The starting design was a 64-residue minibinder that laid two helices across a site formed mostly by strands of its target, the Mlr0480 protein from Hyphomicrobiales. All structures and outcomes described here were computed, and no affinity was measured.

Target sequence: MKPHVRAAVAAIALSHSSGRNVSSVYSYSELKYVNIDASVQGNVVDAYDYNNSCHIDGTLPSLYHYGQNSHIDLQPQSGGQYDGYDYGSNSHFELTVSGNSAELYDYGEGGFFSFST

Starting binder sequence: SLAEQEAALQAEEDRLYRRKYSVRDRNRAAGGRSPALKAQLADVLDQLSDVKHALADVREARRQ

Modelled complex:
Amino acid sequence: MKPHVRAAVAAIALSHSSGRNVSSVYSYSELKYVNIDASVQGNVVDAYDYNNSCHIDGTLPSLYHYGQNSHIDLQPQSGGQYDGYDYGSNSHFELTVSGNSAELYDYGEGGFFSFST
Amino acid sequence: SLAEQEAALQAEEDRLYRRKYSVRDRNRAAGGRSPALKAQLADVLDQLSDVKHALADVREARRQ
Repeated sequence: MKPHVRAAVAAIALSHSSGRNVSSVYSYSELKYVNIDASVQGNVVDAYDYNNSCHIDGTLPSLYHYGQNSHIDLQPQSGGQYDGYDYGSNSHFELTVSGNSAELYDYGEGGFFSFST
Repeated sequence: SLAEQEAALQAEEDRLYRRKYSVRDRNRAAGGRSPALKAQLADVLDQLSDVKHALADVREARRQ
């Protein structure tokens, strides 16, 4: 997955899990804040990535990333867990939210990526 | 028909997700270090990717 796509799905999952809007996430792998508005109402997602000037929207588990012009599957599971697939990079991923932190395993890159809000 | 193809692909995707979770749960119960279960998971993920792309192609064709 591209770094900005990982940050976007992390922001959406953090918003979905908390029921609160997210305005940025800190990427521990990039050592910087990523400016992403994520609003999740039930399973209805409306997000905007200011760094890349693109929308992400849809209804979980089916999202569309307008920057990639491709779908993202983000399936909520129990305990703050999410199972996902990024059609833009042909990558499976798993994401776990715990409080204000998110950890994503990217099967395409073979590694973990951590975020906080 | 495209509708029948979509339904068959969706059923296959559902079956592959059940296998994915079964293999992943068995690997976690084994401590996450089973080479055989890791290989099975990789195979299921490859098949699931193929089905997801085929399903996306059928859905795109239906939008015409």

The binder's first helix faced acidic residues. Its K20 formed a salt bridge with target D83, Y21 hydrogen-bonded to target Q77 and D83, and R24 and R28 paired with target E94, while E13 lay near the like charge of target D73. The second helix met mostly aromatic residues. Binder L45, L48 and S49 gathered around target H92, H53 hydrogen-bonded to target Y85 and N90, and K52 lay against target Y85 and Y87 while pairing with D73. Each candidate was compared with the template, meaning the best design up to that point.

The first candidate carried R24K, and the takeaway was that predicted binding improved. Arginine had both rested against target E94 and formed a salt bridge with it, whereas lysine kept only the bridge. Elsewhere on the first helix, K20 gained a bridge to E94 and Y17 settled against target D83, so the smaller side chain may have let its neighbors fit better. This candidate became the template.

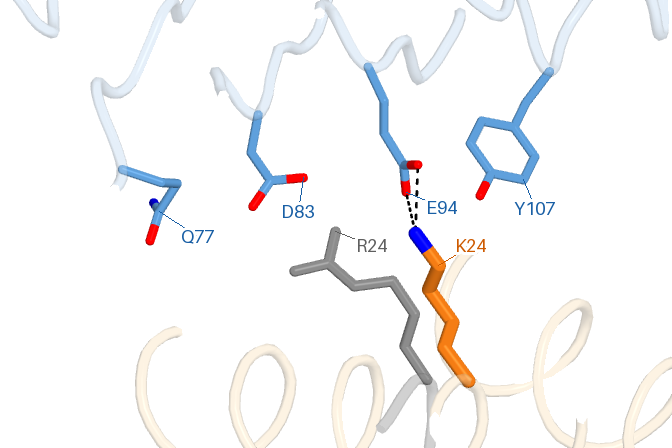
R24K is shown with the old side chain in gray, the new one in orange, and target Q77, D83, E94 and Y107 in blue. Only one of the repeated predictions is pictured each time, with dashes for its possible hydrogen bonds; some don't hold up in repeat predictions, and the text doesn't count them.

The replacement S49L, on the second helix, was expected to weaken binding greatly. Serine had fitted against target Y85 and hydrogen-bonded to target H92. With leucine, no reliable bound structure emerged. The lost hydroxyl and the added bulk in a close-fitting spot were both plausible causes.

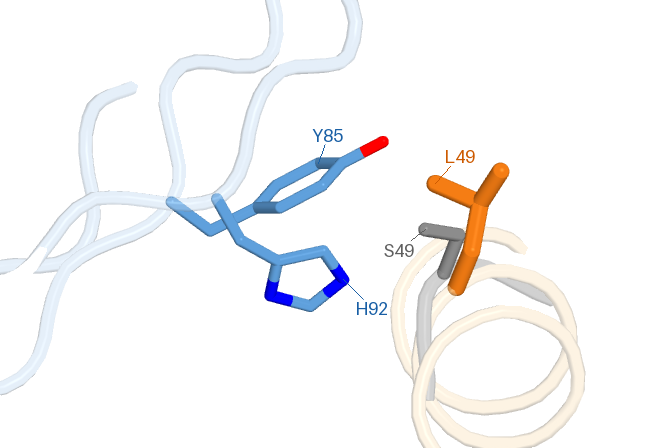
S49L is overlaid on the template's pose beside target Y85 and H92.

K52R left the design a far weaker binder in the prediction. Lysine had run alongside target Y85 and Y87 to reach D73, but the arginine candidate could not be placed with confidence. Since the positive charge was retained, the result suggested that shape mattered too, with the broad guanidinium group perhaps unable to fit where a slender lysine had.

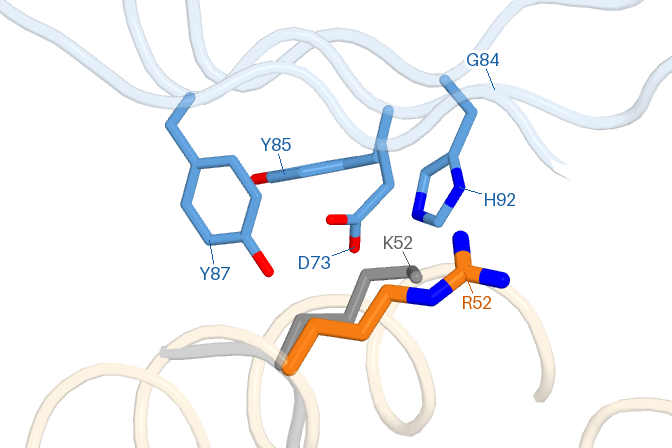
K52R is overlaid on the template's pose among target D73, G84, Y85, Y87 and H92.

For A56M, the computed result was better binding. Alanine, farther along the second helix, had only grazed target Y87, while methionine packed against both Y87 and H71. Its long, flexible, nonpolar side chain probably covered ring surfaces that a methyl group could not reach. The template now carried R24K/A56M.

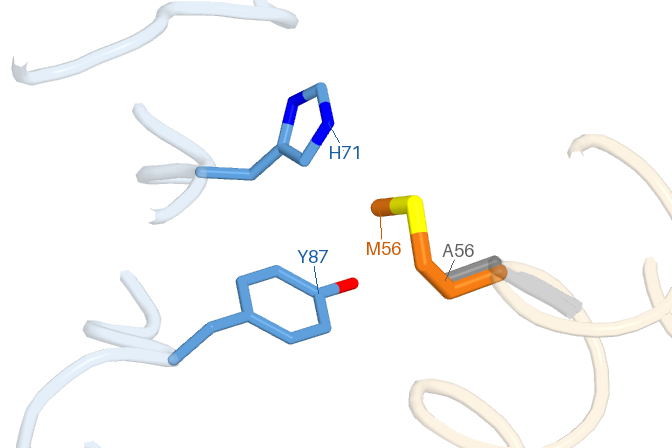
A56M is shown with target H71 and Y87.

The pair E13Y/K52F was predicted to weaken binding severely. It removed the binder's negative charge near target D73, but also the lysine that had paired with that aspartate, and no dependable pose was found. Loss of the salt bridge was a likely cause, although the effects of the two replacements could not be separated.

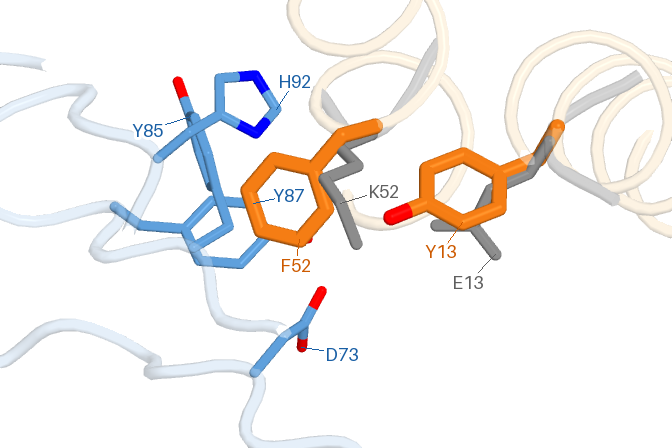
E13Y/K52F is overlaid on the template's pose near target D73, Y85, Y87 and H92.

Restoring arginine with K24R made for a weaker predicted binder. Lysine had bridged to target E94 alone, whereas arginine reached both D83 and E94. Binder L41 also gained contact with target Y107, but Y17 lost its packing against D83. An extra salt bridge thus did not guarantee a better interface, possibly because it came at a neighbor's expense. The template kept K24.

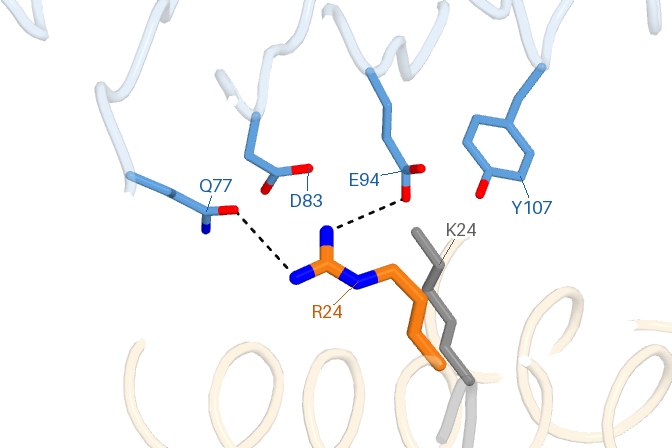
K24R is shown with target Q77, D83, E94 and Y107.

With K20F, the upshot was that modelled binding deteriorated. The lysine's salt bridges to target D83 and E94 gave way to a ring lying against target E94 and Y107, and binder K52 gained contact with target H92. In this setting, the new packing apparently did not repay the lost charge pairs.

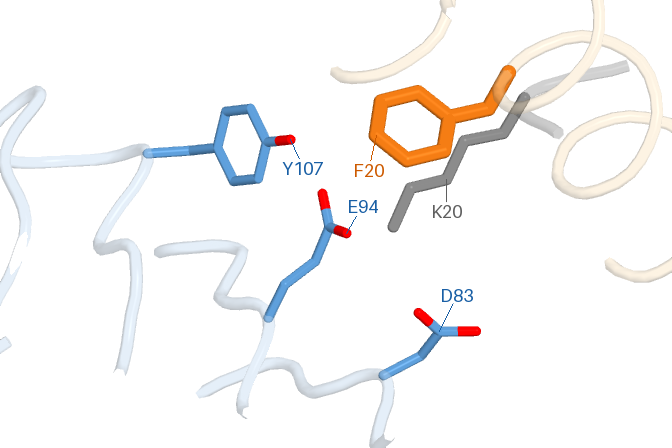
K20F is shown with target D83, E94 and Y107.

The combination K20F/K24R was expected to strengthen binding. F20 again traded the lysine's bridges for contact with target E94 and Y107, and K52 again touched target H92. This time R24 packed against E94 as well as pairing with it, and binder R28 regained its own bridge to E94.

Each replacement had been unfavorable alone in the same template, so their effects depended on one another. One interpretation was that removing the charge at position 20 left E94 free for the two arginines, which then supplied the pairing that phenylalanine could not. This candidate became the template, carrying F20, R24 and M56.

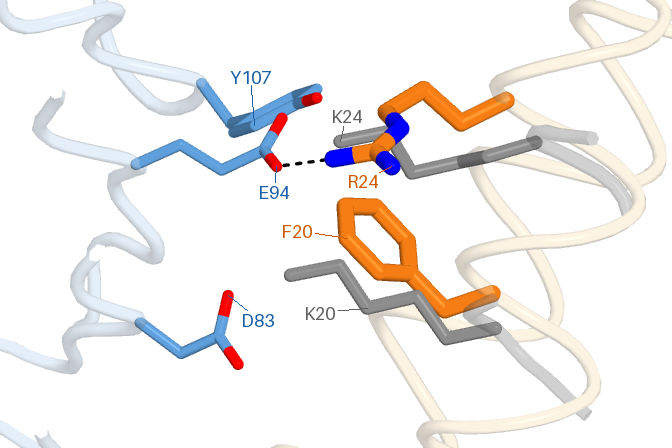
K20F/K24R is shown with target D83, E94 and Y107.

M56H produced a much weaker binder by the calculation. Histidine touched target H71 and Y87 just as methionine had, so the contacts did not explain the loss. A rigid, polar ring may simply have conformed less well than a flexible, nonpolar chain.

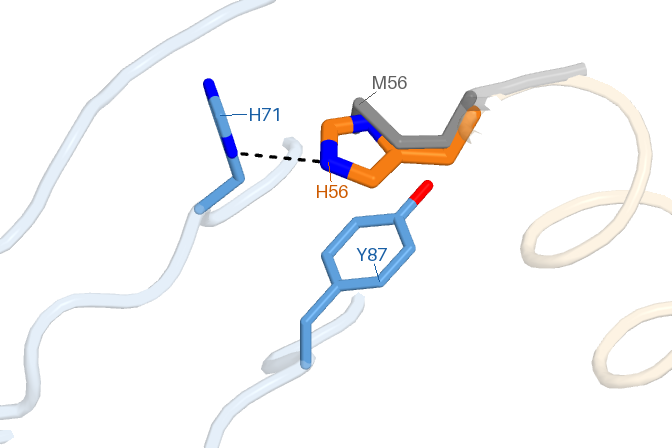
M56H is shown with target H71 and Y87.

The verdict on Y21K/K52S was a steep fall in predicted binding. In the template, Y21 had packed against and hydrogen-bonded to target D83. K52 had paired with target D73, lain against Y85, Y87 and H92, and shared a backbone hydrogen bond with Y87. The candidate had no trustworthy pose. Serine was presumably too short to do the lysine's work, but with contacts on both helices altered, neither replacement could be blamed alone.

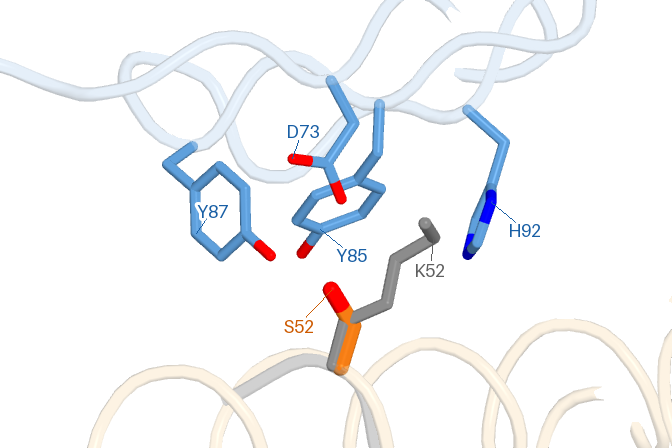
The K52S replacement is overlaid on the template's pose near target D73, Y85, Y87 and H92.

M56Q was predicted to weaken binding. Glutamine preserved the packing against target H71 and Y87 and even added a hydrogen bond to H71. It resembles methionine in length, but its amide is costly to withdraw from water, and the new bond may not have covered that cost.

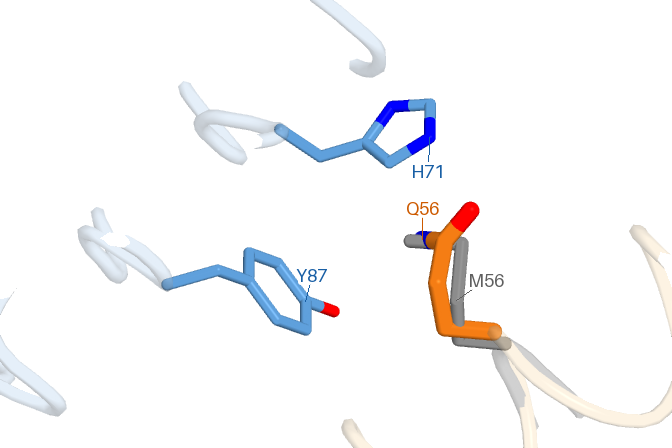
M56Q is shown with target H71 and Y87.

S49I left the candidate a far poorer binder, as modelled. Isoleucine still rested on target Y85 but could not make serine's hydrogen bond to H92, and on the other helix binder Y17 lost contact with target D83. Together with S49L, this suggested that the position suited a small hydrogen-bonding residue better than a bulky hydrophobic one, despite its aromatic surroundings.

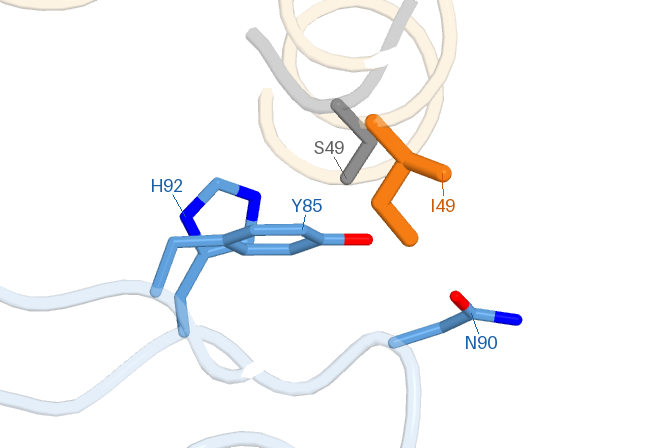
S49I is shown with target Y85, N90 and H92.

For F20S, the takeaway was that computed binding deteriorated sharply. Phenylalanine had lain against target E94 and Y107, and with serine the binder's placement became uncertain. Serine offered neither the broad surface of phenylalanine nor the charge of the earlier lysine, which probably left this position with little hold on the target.

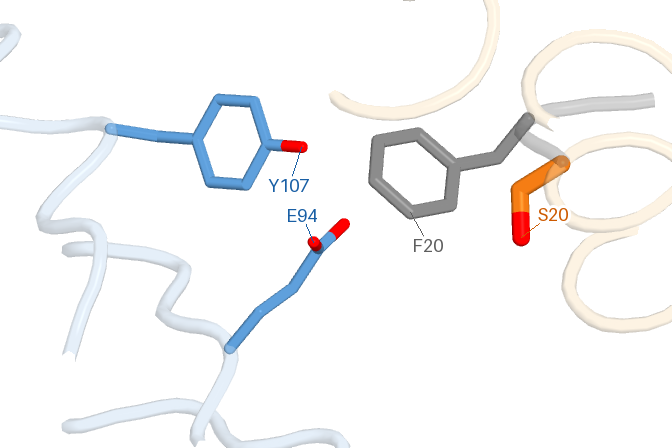
F20S is overlaid on the template's pose beside target E94 and Y107.

The expectation for L45T was much weaker binding. Leucine, on the second helix, had packed against target H92 and Y107 and made a backbone hydrogen bond to H92. No convincing complex was obtained with threonine. Being shorter, more polar and less suited to a helix, it may have both lost the packing and unsettled the backbone.

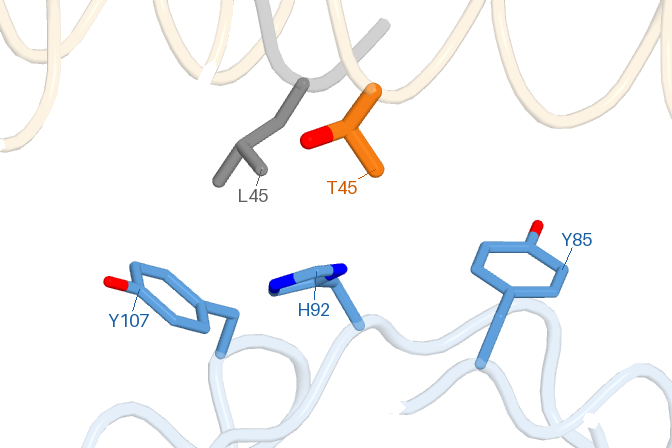
L45T is overlaid on the template's pose near target Y85, H92 and Y107.

M56N gave a weaker binder in the prediction. Asparagine stayed against target Y87 but lost methionine's contact with H71, consistent with a side chain too short and polar to cover both rings.

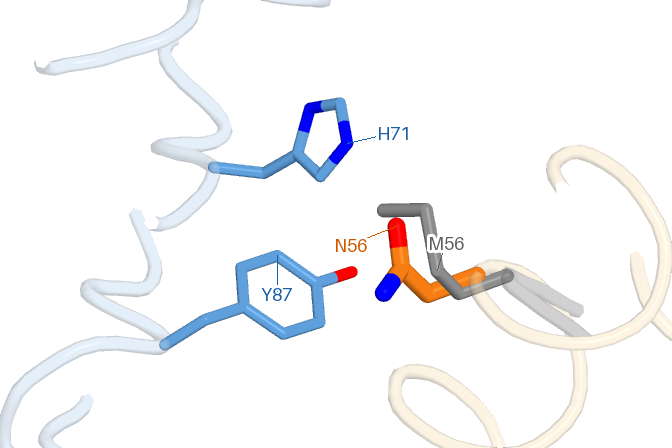
M56N is shown with target H71 and Y87.

With K52V, predicted binding fell a long way. The lysine had joined target D73 and the rings of Y85, Y87 and H92 in one set of contacts, and the valine candidate could not be positioned reliably. A short, branched, uncharged side chain presumably lacked the reach as well as the chemistry for this site.

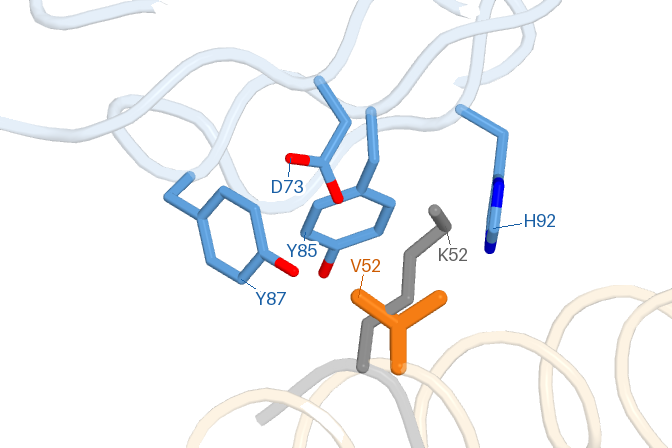
K52V is overlaid on the template's pose among target D73, Y85, Y87 and H92.

K52L was expected to weaken binding greatly. Leucine retained the packing against target Y85 and Y87 and the backbone hydrogen bond to Y87, but lost the salt bridge to D73 and the contact with H92. Binder E13 no longer lay close to D73, yet any relief from repulsion did not compensate. Hydrophobic contact with the tyrosines therefore seemed to be only part of what lysine provided.

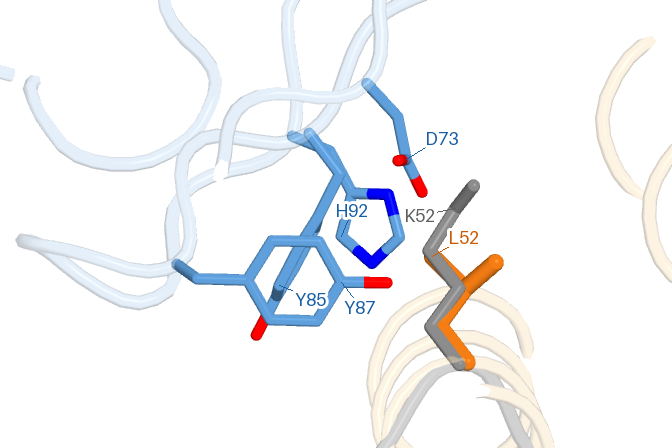
K52L is shown with target D73, Y85, Y87 and H92.

M56F left the design a far weaker predicted binder. Phenylalanine touched target H71 but gave up Y87, whereas methionine had reached both. As with histidine, a rigid ring appeared to suit this spot poorly, and hydrophobicity alone was evidently not enough.

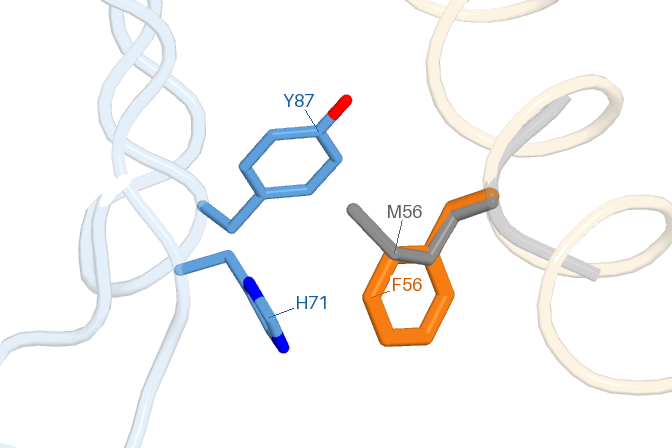
M56F is shown with target H71 and Y87.

The best design overall was the template established by K20F/K24R. Because position 24 had returned to arginine, it differed from the start only by K20F/A56M. Its interface was modelled with confidence, and its predicted binding was far better than that of the starting design.

Final binder sequence: SLAEQEAALQAEEDRLYRRFYSVRDRNRAAGGRSPALKAQLADVLDQLSDVKHALMDVREARRQ

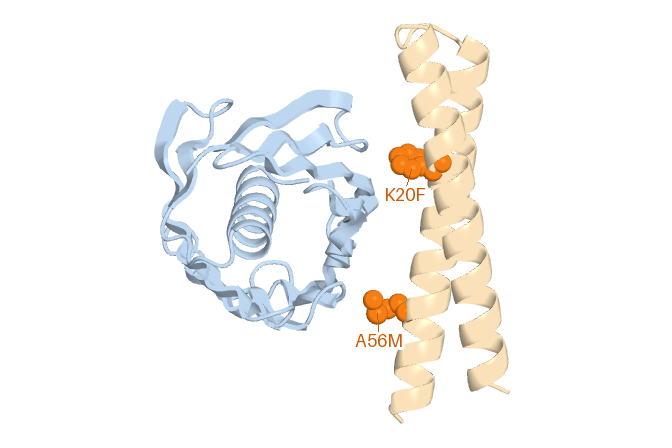
The whole final complex is shown with the target in pale blue, the binder in pale orange, and the side chains changed by K20F/A56M as orange spheres.

Along the first helix, the predictions favored aromatic and positive side chains working together on the target's acidic patch. Binder Y17 and Y21 lay against target D83, F20 covered target E94 and Y107, and R24 and R28 paired with E94. Positions 20 and 24 were best chosen jointly, since lysine at 24 was preferred beside K20 and arginine beside F20. Serine in place of F20 was strongly disfavored.

Along the second helix, the predictions favored a nonpolar leucine at 45 against target H92 and Y107, a small serine at 49 to hydrogen-bond with H92, a lysine at 52 to pass the aromatic rings and pair with target D73, and a flexible methionine at 56 to span target H71 and Y87. Binder L48 and H53 also contributed contacts but were never varied. The choices to avoid, by these predictions, were threonine at 45, bulky hydrophobic residues at 49, amides and especially rings at 56, and the exchange of K52 for a hydrophobic residue or even for arginine.